Reshaping a helical minibinder against a bacterial glutamyl-tRNA amidotransferase

The starting design was a 73-residue minibinder that laid two helices against a largely helical face of a bacterial glutamyl-tRNA amidotransferase, or possibly one domain of it. All structures and outcomes here were computed by structure prediction, and none was measured.

Target sequence: MNLKEQLQKDLVTAMKAHDEVKTNVVRLLRGSIKKQEIDTRHELSPDEMIGVLTNAAKQRRDSIEAYAKGNRADLVAQETAELEIIQSYLPKEMTREEIEKVVIETITETGAQGLKDLGKVMSVAMSKVKGRADGKEVQSLVRSKLS

Starting binder: QSEKEEEFEDFIGNLLRRSKYYIEAAKSGGSSSEEIVAAARKRFEEYYDQFRSFAKKFGMTERFDEFIKKLKQ

Computed backbone of the complex, before any changes:
């Protein structure tokens, strides 16, 4: 079952169960995919849809950070609940060991020798992890290996 | 069609609750809360885009405009 079909099924299920938070999140994700399809004028591939969900998750993580700094535990809790639902549709997160393996492979493939090559390594590494890893964590490992 | 109208009404209700919450959070943040205001604005903009699209699709743009005016008050 593809992601669009899974989201549609889960919307119906969440509505019937009166799961307000999940209903709202699933609707937002479906709407974000549709908006992107309108903007790009083509149906999104599975990888493009994962990108939309990855961005939605990032927005929640950024908001959580801001709200935590402001001691807004109520907003943190709300965004965290949404983040968990979004993450349930994303591929399993890679372990640090798996990310490191990809980073080492990418450095070898690109011939990178120092921090001047950071952007080249990041471009390739991020395409390989495909939303299964936090970009900040990938960059930290790349910087460490290129230093 | 009846299912679509019900789905739209549920979406409006959720949008109202979340939009009020973010607007109130932005108002109550104080001088050190620019990050909170920015985060709340981005989250509201996410809802705004989807709500605007649904309102247009269902011919509800007048209700949408009224809702937005109330939120800015």
């Amino acid at each position: 079952m593809n992601l669009k079909e899974q989201l549609q099924k889960d919307l119906v299920t969440a509505m019937k169960a009166h799961d307000e938070v999940k209903t709202n999140v699933v609707r937002l994700l479906r709407g974000s995919i549709k908006k992107q399809e309108i903007d790009t004028r083509h149906e999104l591939s599975p990888d493009e849809m994962i990108g939309v969900l990855t961005n939605a998750a990032k927005q929640r993580r950024d908001s959580i950070e801001a709200y935590a700094k402001g001691n807004r535990a109520d907003l943190v809790a709300q965004e965290t609940a949404e983040l968990e639902i979004i993450q349930s549709y994303l591929p399993k997160e890679m372990t640090r060991e798996e990310i490191e393996k990809v980073v080492i492979e990418t450095i070898t493939e690109t011939g990178a020798q120092g921090l001047k090559d950071l952007g080249k390594v990041m471009s390739v590494a991020m395409s390989k992890v495909k939303g299964r890893a936090d970009g900040k964590e990938v960059q930290s490992l790349v910087r460490s290996k290129l230093s | 069609q009846s299912e679509k109208e019900e789905e739209f009404e549920d979406f409006i209700g959720n949008l109202l609750r979340r939009s009020k919450y973010y607007i109130e959070a932005a108002k109550s943040g104080g001088s050190s809360s620019e990050e909170i205001v920015a985060a709340a604005r981005k989250r509201f903009e996410e809802y705004y885009d989807q709500f605007r699209s649904f309102a247009k699709k269902f011919g509800m743009t007048e209700r949408f405009d009224e809702f937005i005016k109330k939120l800015k008050q």

On the binder's first helix, Glu7 and Asp10 paired with the target's Arg27, while Tyr21 rested on its Leu75 and Gln78. On the second, Ile36 and Ala39 lay against the target's Tyr67, Arg43 bridged to its Glu79 and Glu82, Glu46 paired with its Arg60, and Tyr47 and Gln50 covered its Leu28. A script made each variant from the best design so far, the incumbent.

F11N with E46T gave a worse predicted binder. The binder's Phe11 had rested against the target's Arg27, and Glu46 had formed a salt bridge with the target's Arg60. The variant could not be placed reliably. Losing either the aromatic surface or the negative charge could account for that, and the starting design stayed.

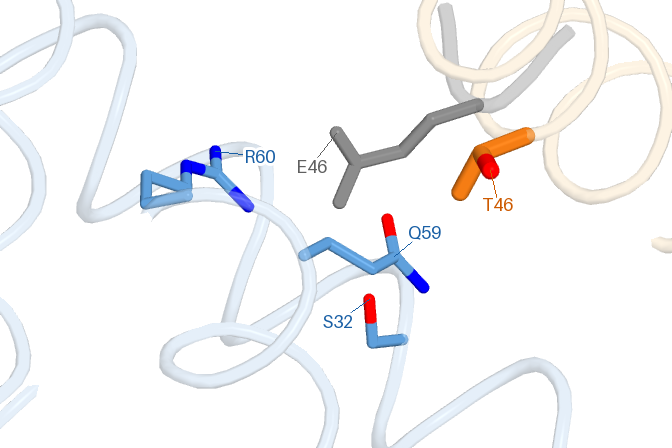
E46T near the target's Ser32, Gln59 and Arg60, with the old side chain gray, the new one orange and target residues blue. The close-ups each come from a single predicted structure, whose polar contacts are dashed; the text goes by what most predictions agree on, which may be fewer bonds.

The R17N and Y22K variant was predicted to reduce affinity and was dropped. In the first helix, Arg17 had paired with the target's Glu20, and Tyr22 had hydrogen-bonded to its Gln78 and Glu79. Lysine might seem suited to that acidic neighborhood, but no dependable binding arrangement emerged to show it.

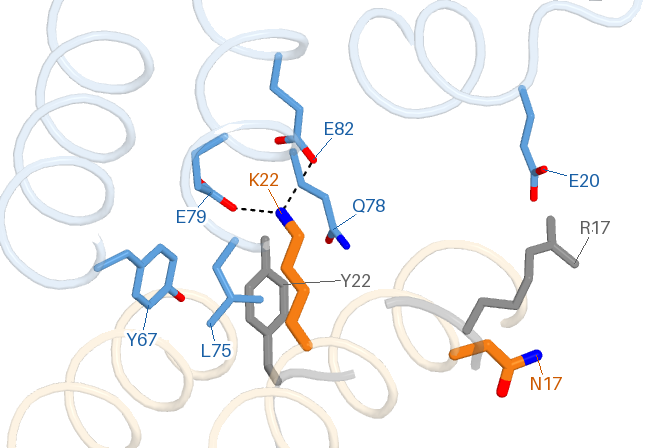
Y22K and R17N with the target's Glu20, Gln78 and Glu79.

For S32G with S53L, predicted affinity improved on the incumbent, and both were kept. Neither binder position, 32 in a loop or 53 in the second helix, touched the target consistently before or after. Elsewhere, the binder's Glu24 gained a salt bridge to the target's Arg72. Glycine accommodates turns and leucine favors helices, so the benefit may have come through the binder's own shape.

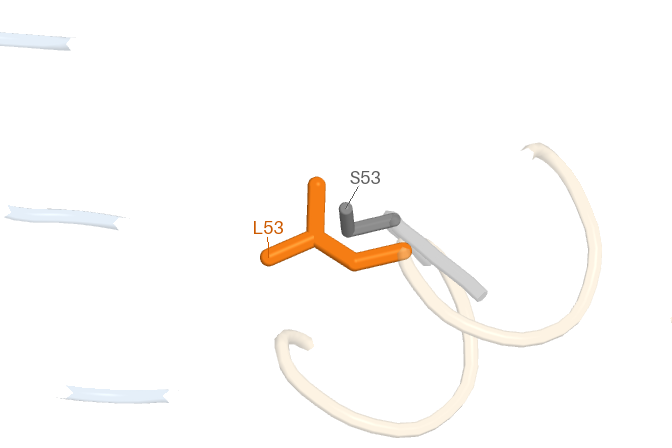
S53L, with no target residue near enough to draw.

Looking at E24Q with E46S, the predicted verdict was strongly unfavorable. Each took away an acid that had paired with a target arginine, Glu24 with Arg72 and Glu46 with Arg60, and the modelled complex became uncertain. Neutral side chains can hydrogen-bond to arginine but cannot offset its charge, a plausible reason for the decline.

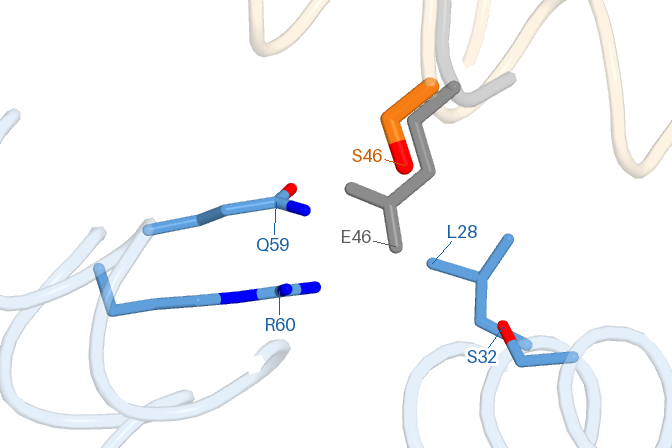
E46S beside the target's Leu28, Ser32, Gln59 and Arg60.

Together, R18N, I36T, K42E and Q50N left predicted binding about the same, and none was carried forward. The binder's Asn18 gave up arginine's salt bridges to the target's Glu79 and Glu82. Thr36 stayed on the target's Tyr67 and traded contact with Gly70 for a hydrogen bond to the backbone of Ala66. Glu42 only brushed the target's Gln59, while Asn50 kept its Leu28, adding a backbone hydrogen bond, but let go of Gly31. With other contacts shifting too, gains and losses may have cancelled.

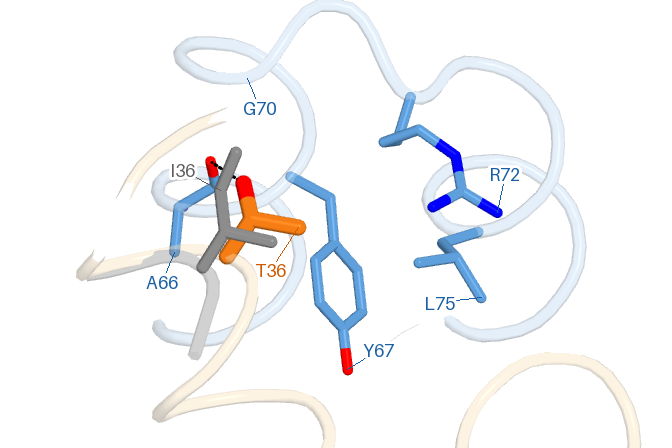
I36T among the target's Ala66, Tyr67 and Gly70.

With S31G and E46Q, the computed binding was much weaker than the incumbent's. The binder's loop residue Ser31 had only grazed the target's Lys69, whereas Glu46 had bridged to its Arg60. No trustworthy placement was found. Glutamine has nearly glutamate's shape, which points to the lost charge, although the added loop glycine cannot be excluded.

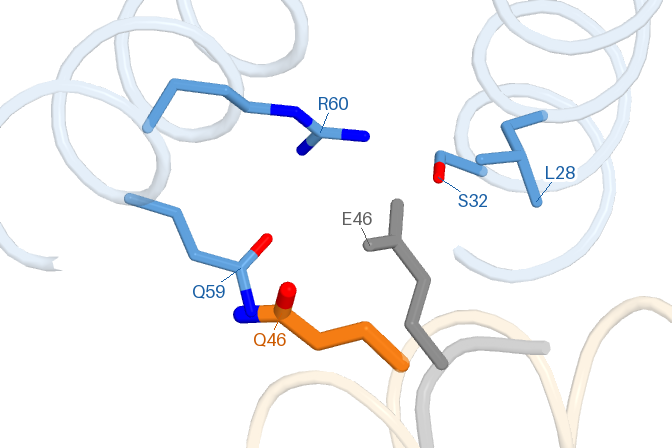
E46Q laid onto the earlier design's pose, near the target's Leu28 and Arg60.

D49V with K57N made a better predicted binder and became the incumbent. In the second helix, Asp49 had by then no lasting contact with the target, but Val49 settled against its Lys35. Position 57 stayed clear of the target as either residue. Lysine has a long hydrocarbon stem beneath its charge, and valine may have profited from covering it.

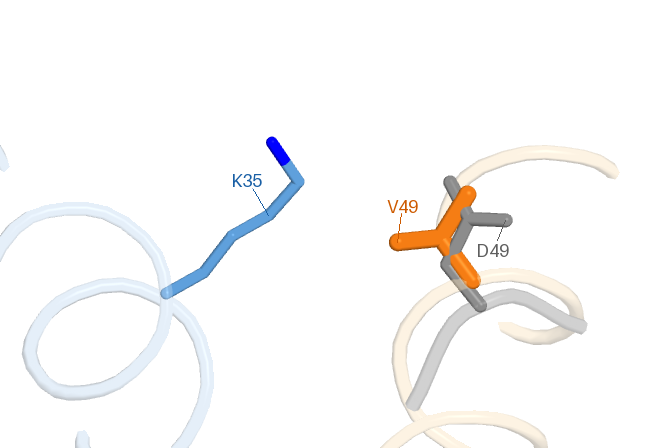
D49V next to the target's Lys35.

The Y21I and Y47E variant was predicted to reduce affinity sharply. The binder's Ile21 still met the target's Leu75 but lost tyrosine's packing and hydrogen bond with Gln78. Glu47 remained on the target's Leu28, putting a charge where an aromatic ring had covered a greasy side chain, probably a poor exchange. The binder also lost links to the target's Asn24 and Lys69, and both tyrosines were retained.

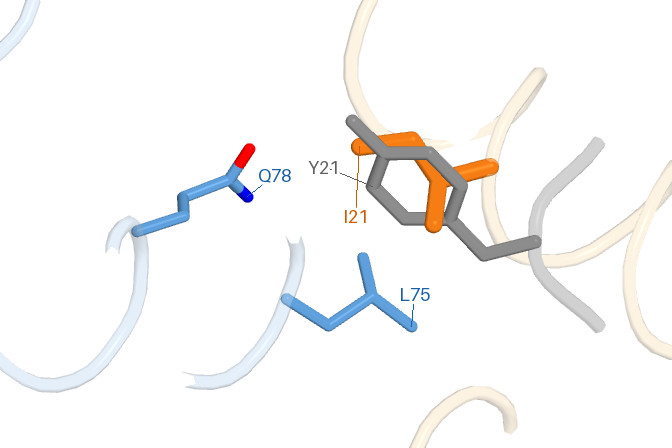
Y21I beside the target's Leu75 and Gln78.

For E24Q with L53W, predicted affinity fell far below the incumbent's. The binder's Gln24 scarcely reached the target's Arg72, where glutamate had made a salt bridge. Leu53 had come to rest on the target's Lys35, and tryptophan instead lay against Lys34 and Ile38. New contacts appeared elsewhere, yet the lost charge pair, the bulky ring or both apparently outweighed them.

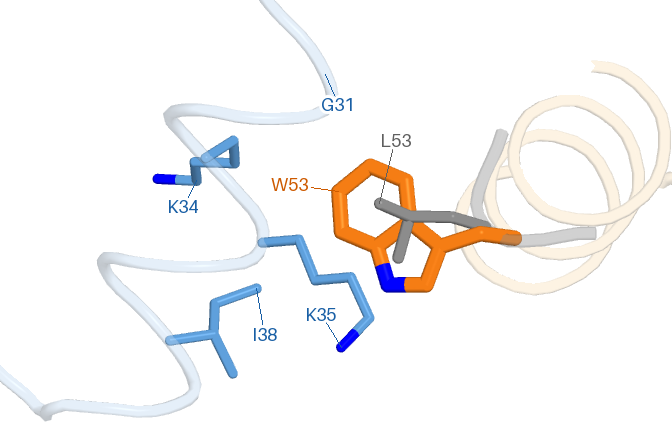
L53W with the target's Lys34, Lys35 and Ile38.

Looking at E7Q, R17A, A40E and R43Q, the predicted verdict was heavily unfavorable, with no reliable docking. The binder lost the charges that paired Glu7 with the target's Arg27, Arg17 with its Glu20, and Arg43 with its Glu79 and Glu82. Glu40 also replaced a small alanine at the edge of the target's Tyr67. Any of these could have mattered, and all were discarded.

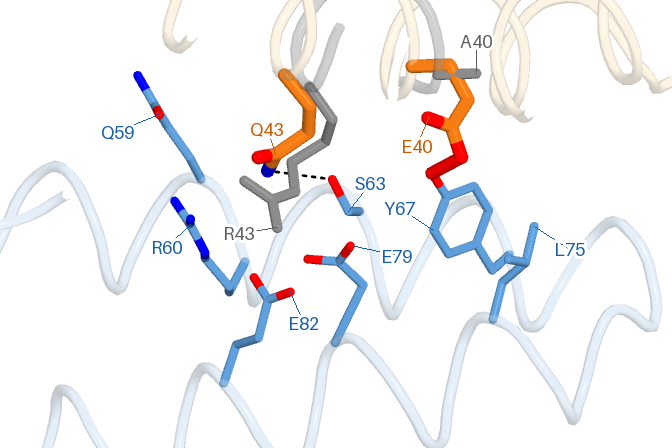
R43Q and A40E near the target's Arg60, Tyr67, Glu79 and Glu82.

E35R, I36Q, Y47L and L53I rendered the binder much less potent in the prediction. Along the second helix, Glu35 had paired with the target's Lys69, while Ile36, Tyr47 and Leu53 had leaned on its Tyr67, Leu28 and Lys35, respectively. Arginine facing lysine suggests repulsion, but with four substitutions and no credible complex, the cause remained open.

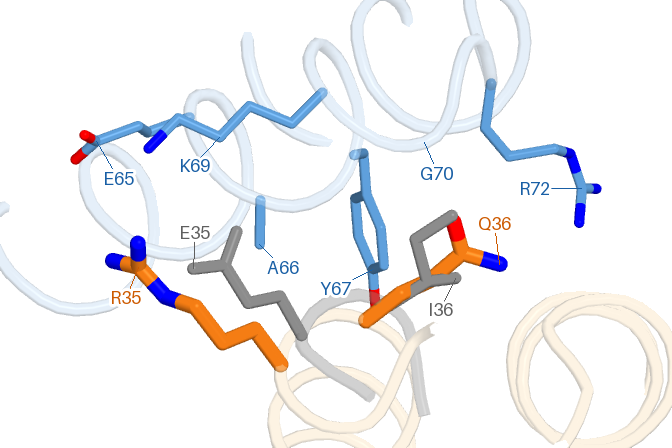
I36Q and E35R near the target's Ala66, Tyr67 and Lys69.

With E3F, E24P, E35Q and R43F, computed binding weakened greatly, and the binder's position was unresolved. Its Glu3 had touched the target's Met15, and the other three residues had made salt bridges, Glu24 to Arg72, Glu35 to Lys69, and Arg43 to Glu79 and Glu82. Besides removing those charges, the variant put proline into the first helix, where it may have broken the backbone hydrogen bonding.

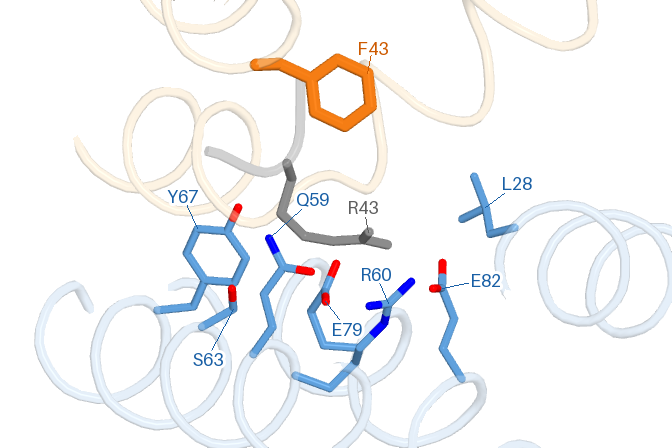
R43F laid onto the earlier design's pose, near the target's Arg60, Glu79 and Glu82.

E9R with I36T yielded a better predicted binder, and both were adopted. Position 9, in the first helix, had no regular target contact either way. Thr36 kept the target's Tyr67 and released Gly70, while the neighboring binder residue Glu35 gained packing against the target's Ala66 and Lys69. A smaller side chain may have let the helix settle closer, though I36T had also been part of a neutral variant and cannot take the credit alone.

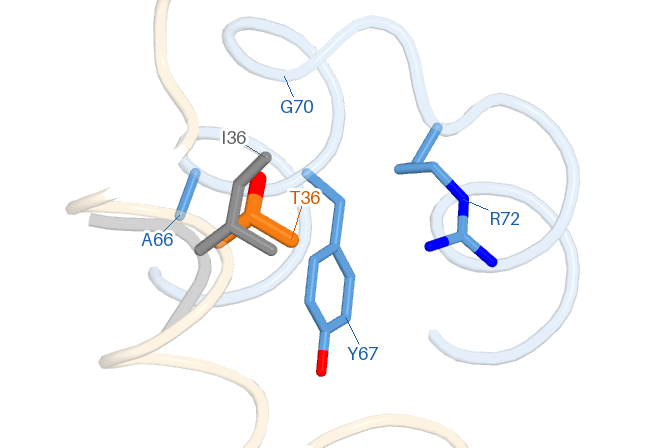
I36T with the target's Ala66, Tyr67, Gly70 and Arg72.

The T36A and N57D variant was predicted to lower affinity steeply and was set aside. The binder's Ala36 still sat on the target's Tyr67, and Asp57 gained a salt bridge to its Lys34. Elsewhere, the binder's Tyr21 lost its hydrogen bond to Gln78, and Glu35 its packing on Lys69. These modest shifts do not readily explain so large a decline.

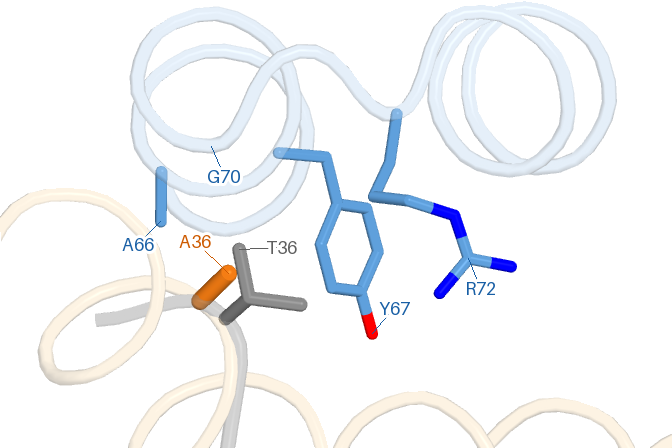
T36A with the target's Ala66, Tyr67, Gly70 and Arg72.

For R18Y, T36A, A40M and R43K, predicted affinity rose above the incumbent's, and all four were kept. The binder's Met40 reached across the target's Tyr67, Arg72 and Leu75, where alanine had offered a backbone hydrogen bond to Tyr67. Lys43 preserved the salt bridges to the target's Glu79 and Glu82, still close to the like-charged Arg60. Tyr18 surrendered its predecessor's bridges to those acids and made only glancing contacts, and the binder's Tyr21 left Gln78.

Methionine filling a partly hydrophobic patch is an appealing explanation, though it was not isolated. Ala36 again rested on the target's Tyr67, so the effect of T36A evidently depended on its companions, or the preceding decline came from N57D.

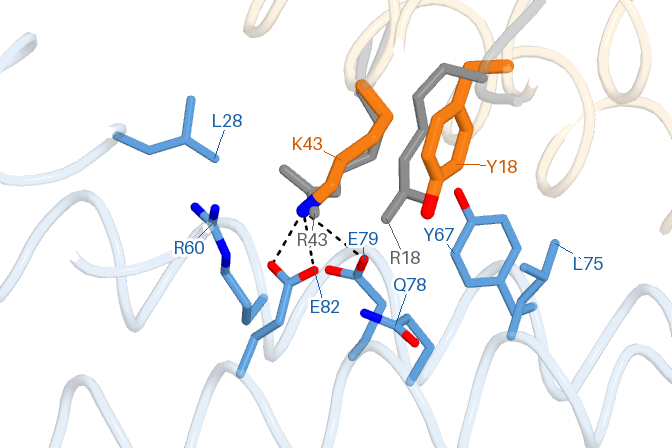
R43K and R18Y near the target's Arg60, Tyr67, Glu79 and Glu82.

Looking at S28K with K42R, the predicted verdict was neutral, and the incumbent stayed. Neither position 28 in the first helix nor 42 in the second held a persistent target contact before or after, consistent with their making little difference.

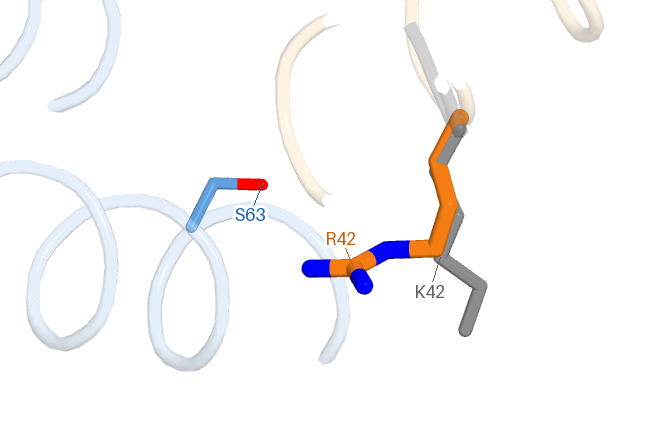
K42R near the target's Ser63.

E7K with E46K rendered the binder far less potent by prediction. Its Glu7 had paired with the target's Arg27, and Glu46 had paired with Arg60 while touching Leu28. Both reversals put positive charge where an arginine had been met by an acid, and repulsion probably explains why no convincing complex formed.

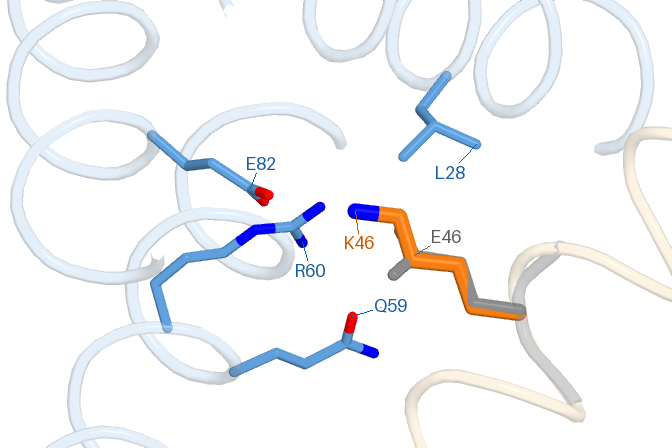
E46K laid onto the earlier design's pose, near the target's Leu28 and Arg60.

With E3Y, E7Q, D10I and Q50M, computed binding was markedly weakened. The binder's Tyr3 kept contact with the target's Met15. Gln7 still hydrogen-bonded to the target's Arg27, but Ile10 left that residue, so both salt bridges were gone. Met50 held the target's Leu28 but lost Gly31 and the hydrogen bond to Ser32, and the binder's Asn14 lost its bond to Asn24. The added hydrophobic surface seemingly could not replace these polar partnerships.

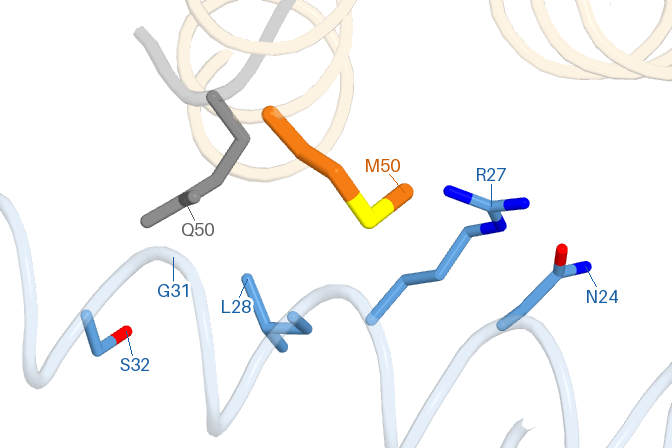
Q50M among the target's Leu28, Gly31 and Ser32.

The best design overall was therefore the one completed by R18Y, T36A, A40M and R43K, which also carried E9R, S32G, D49V, S53L and K57N. It was predicted to bind far better than the start, with a confidently modelled interface.

Final binder: QSEKEEEFRDFIGNLLRYSKYYIEAAKSGGSGSEEAVAAMRKKFEEYYVQFRLFAKNFGMTERFDEFIKKLKQ

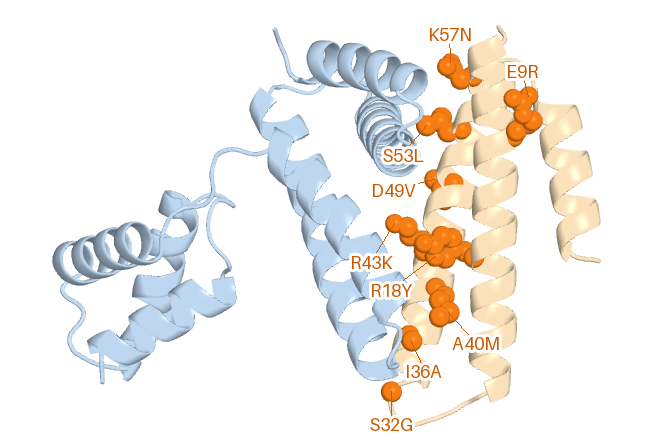
The final complex, with the target pale blue, the binder pale orange and side chains that differ from the start as orange spheres.

Against this target, the predictions favor complementary charges around patches of close packing, though every variant combined substitutions and single assignments remain inferences. They favor binder acids at 7 and 10 for the target's Arg27, at 35 for its Lys69 and at 46 for its Arg60, with a positive residue at 43 for its Glu79 and Glu82. The binder's Glu24 also looks worth keeping, although its bridge to Arg72 was absent from the final model.

For packing, they favor small residues at binder positions 36 and 39 and methionine at 40 around the target's Tyr67, tyrosines at 21 and 47 over its Leu75 and Leu28, and valine at 49 and leucine at 53 along its Lys35. The binder's Asn14 and Gln50 supply hydrogen bonds to the target's Asn24 and Ser32. The predictions disfavor neutralizing or reversing the key charges, above all at binder position 46, and suggest caution with an acid at 47, tryptophan at 53 or proline in the first helix.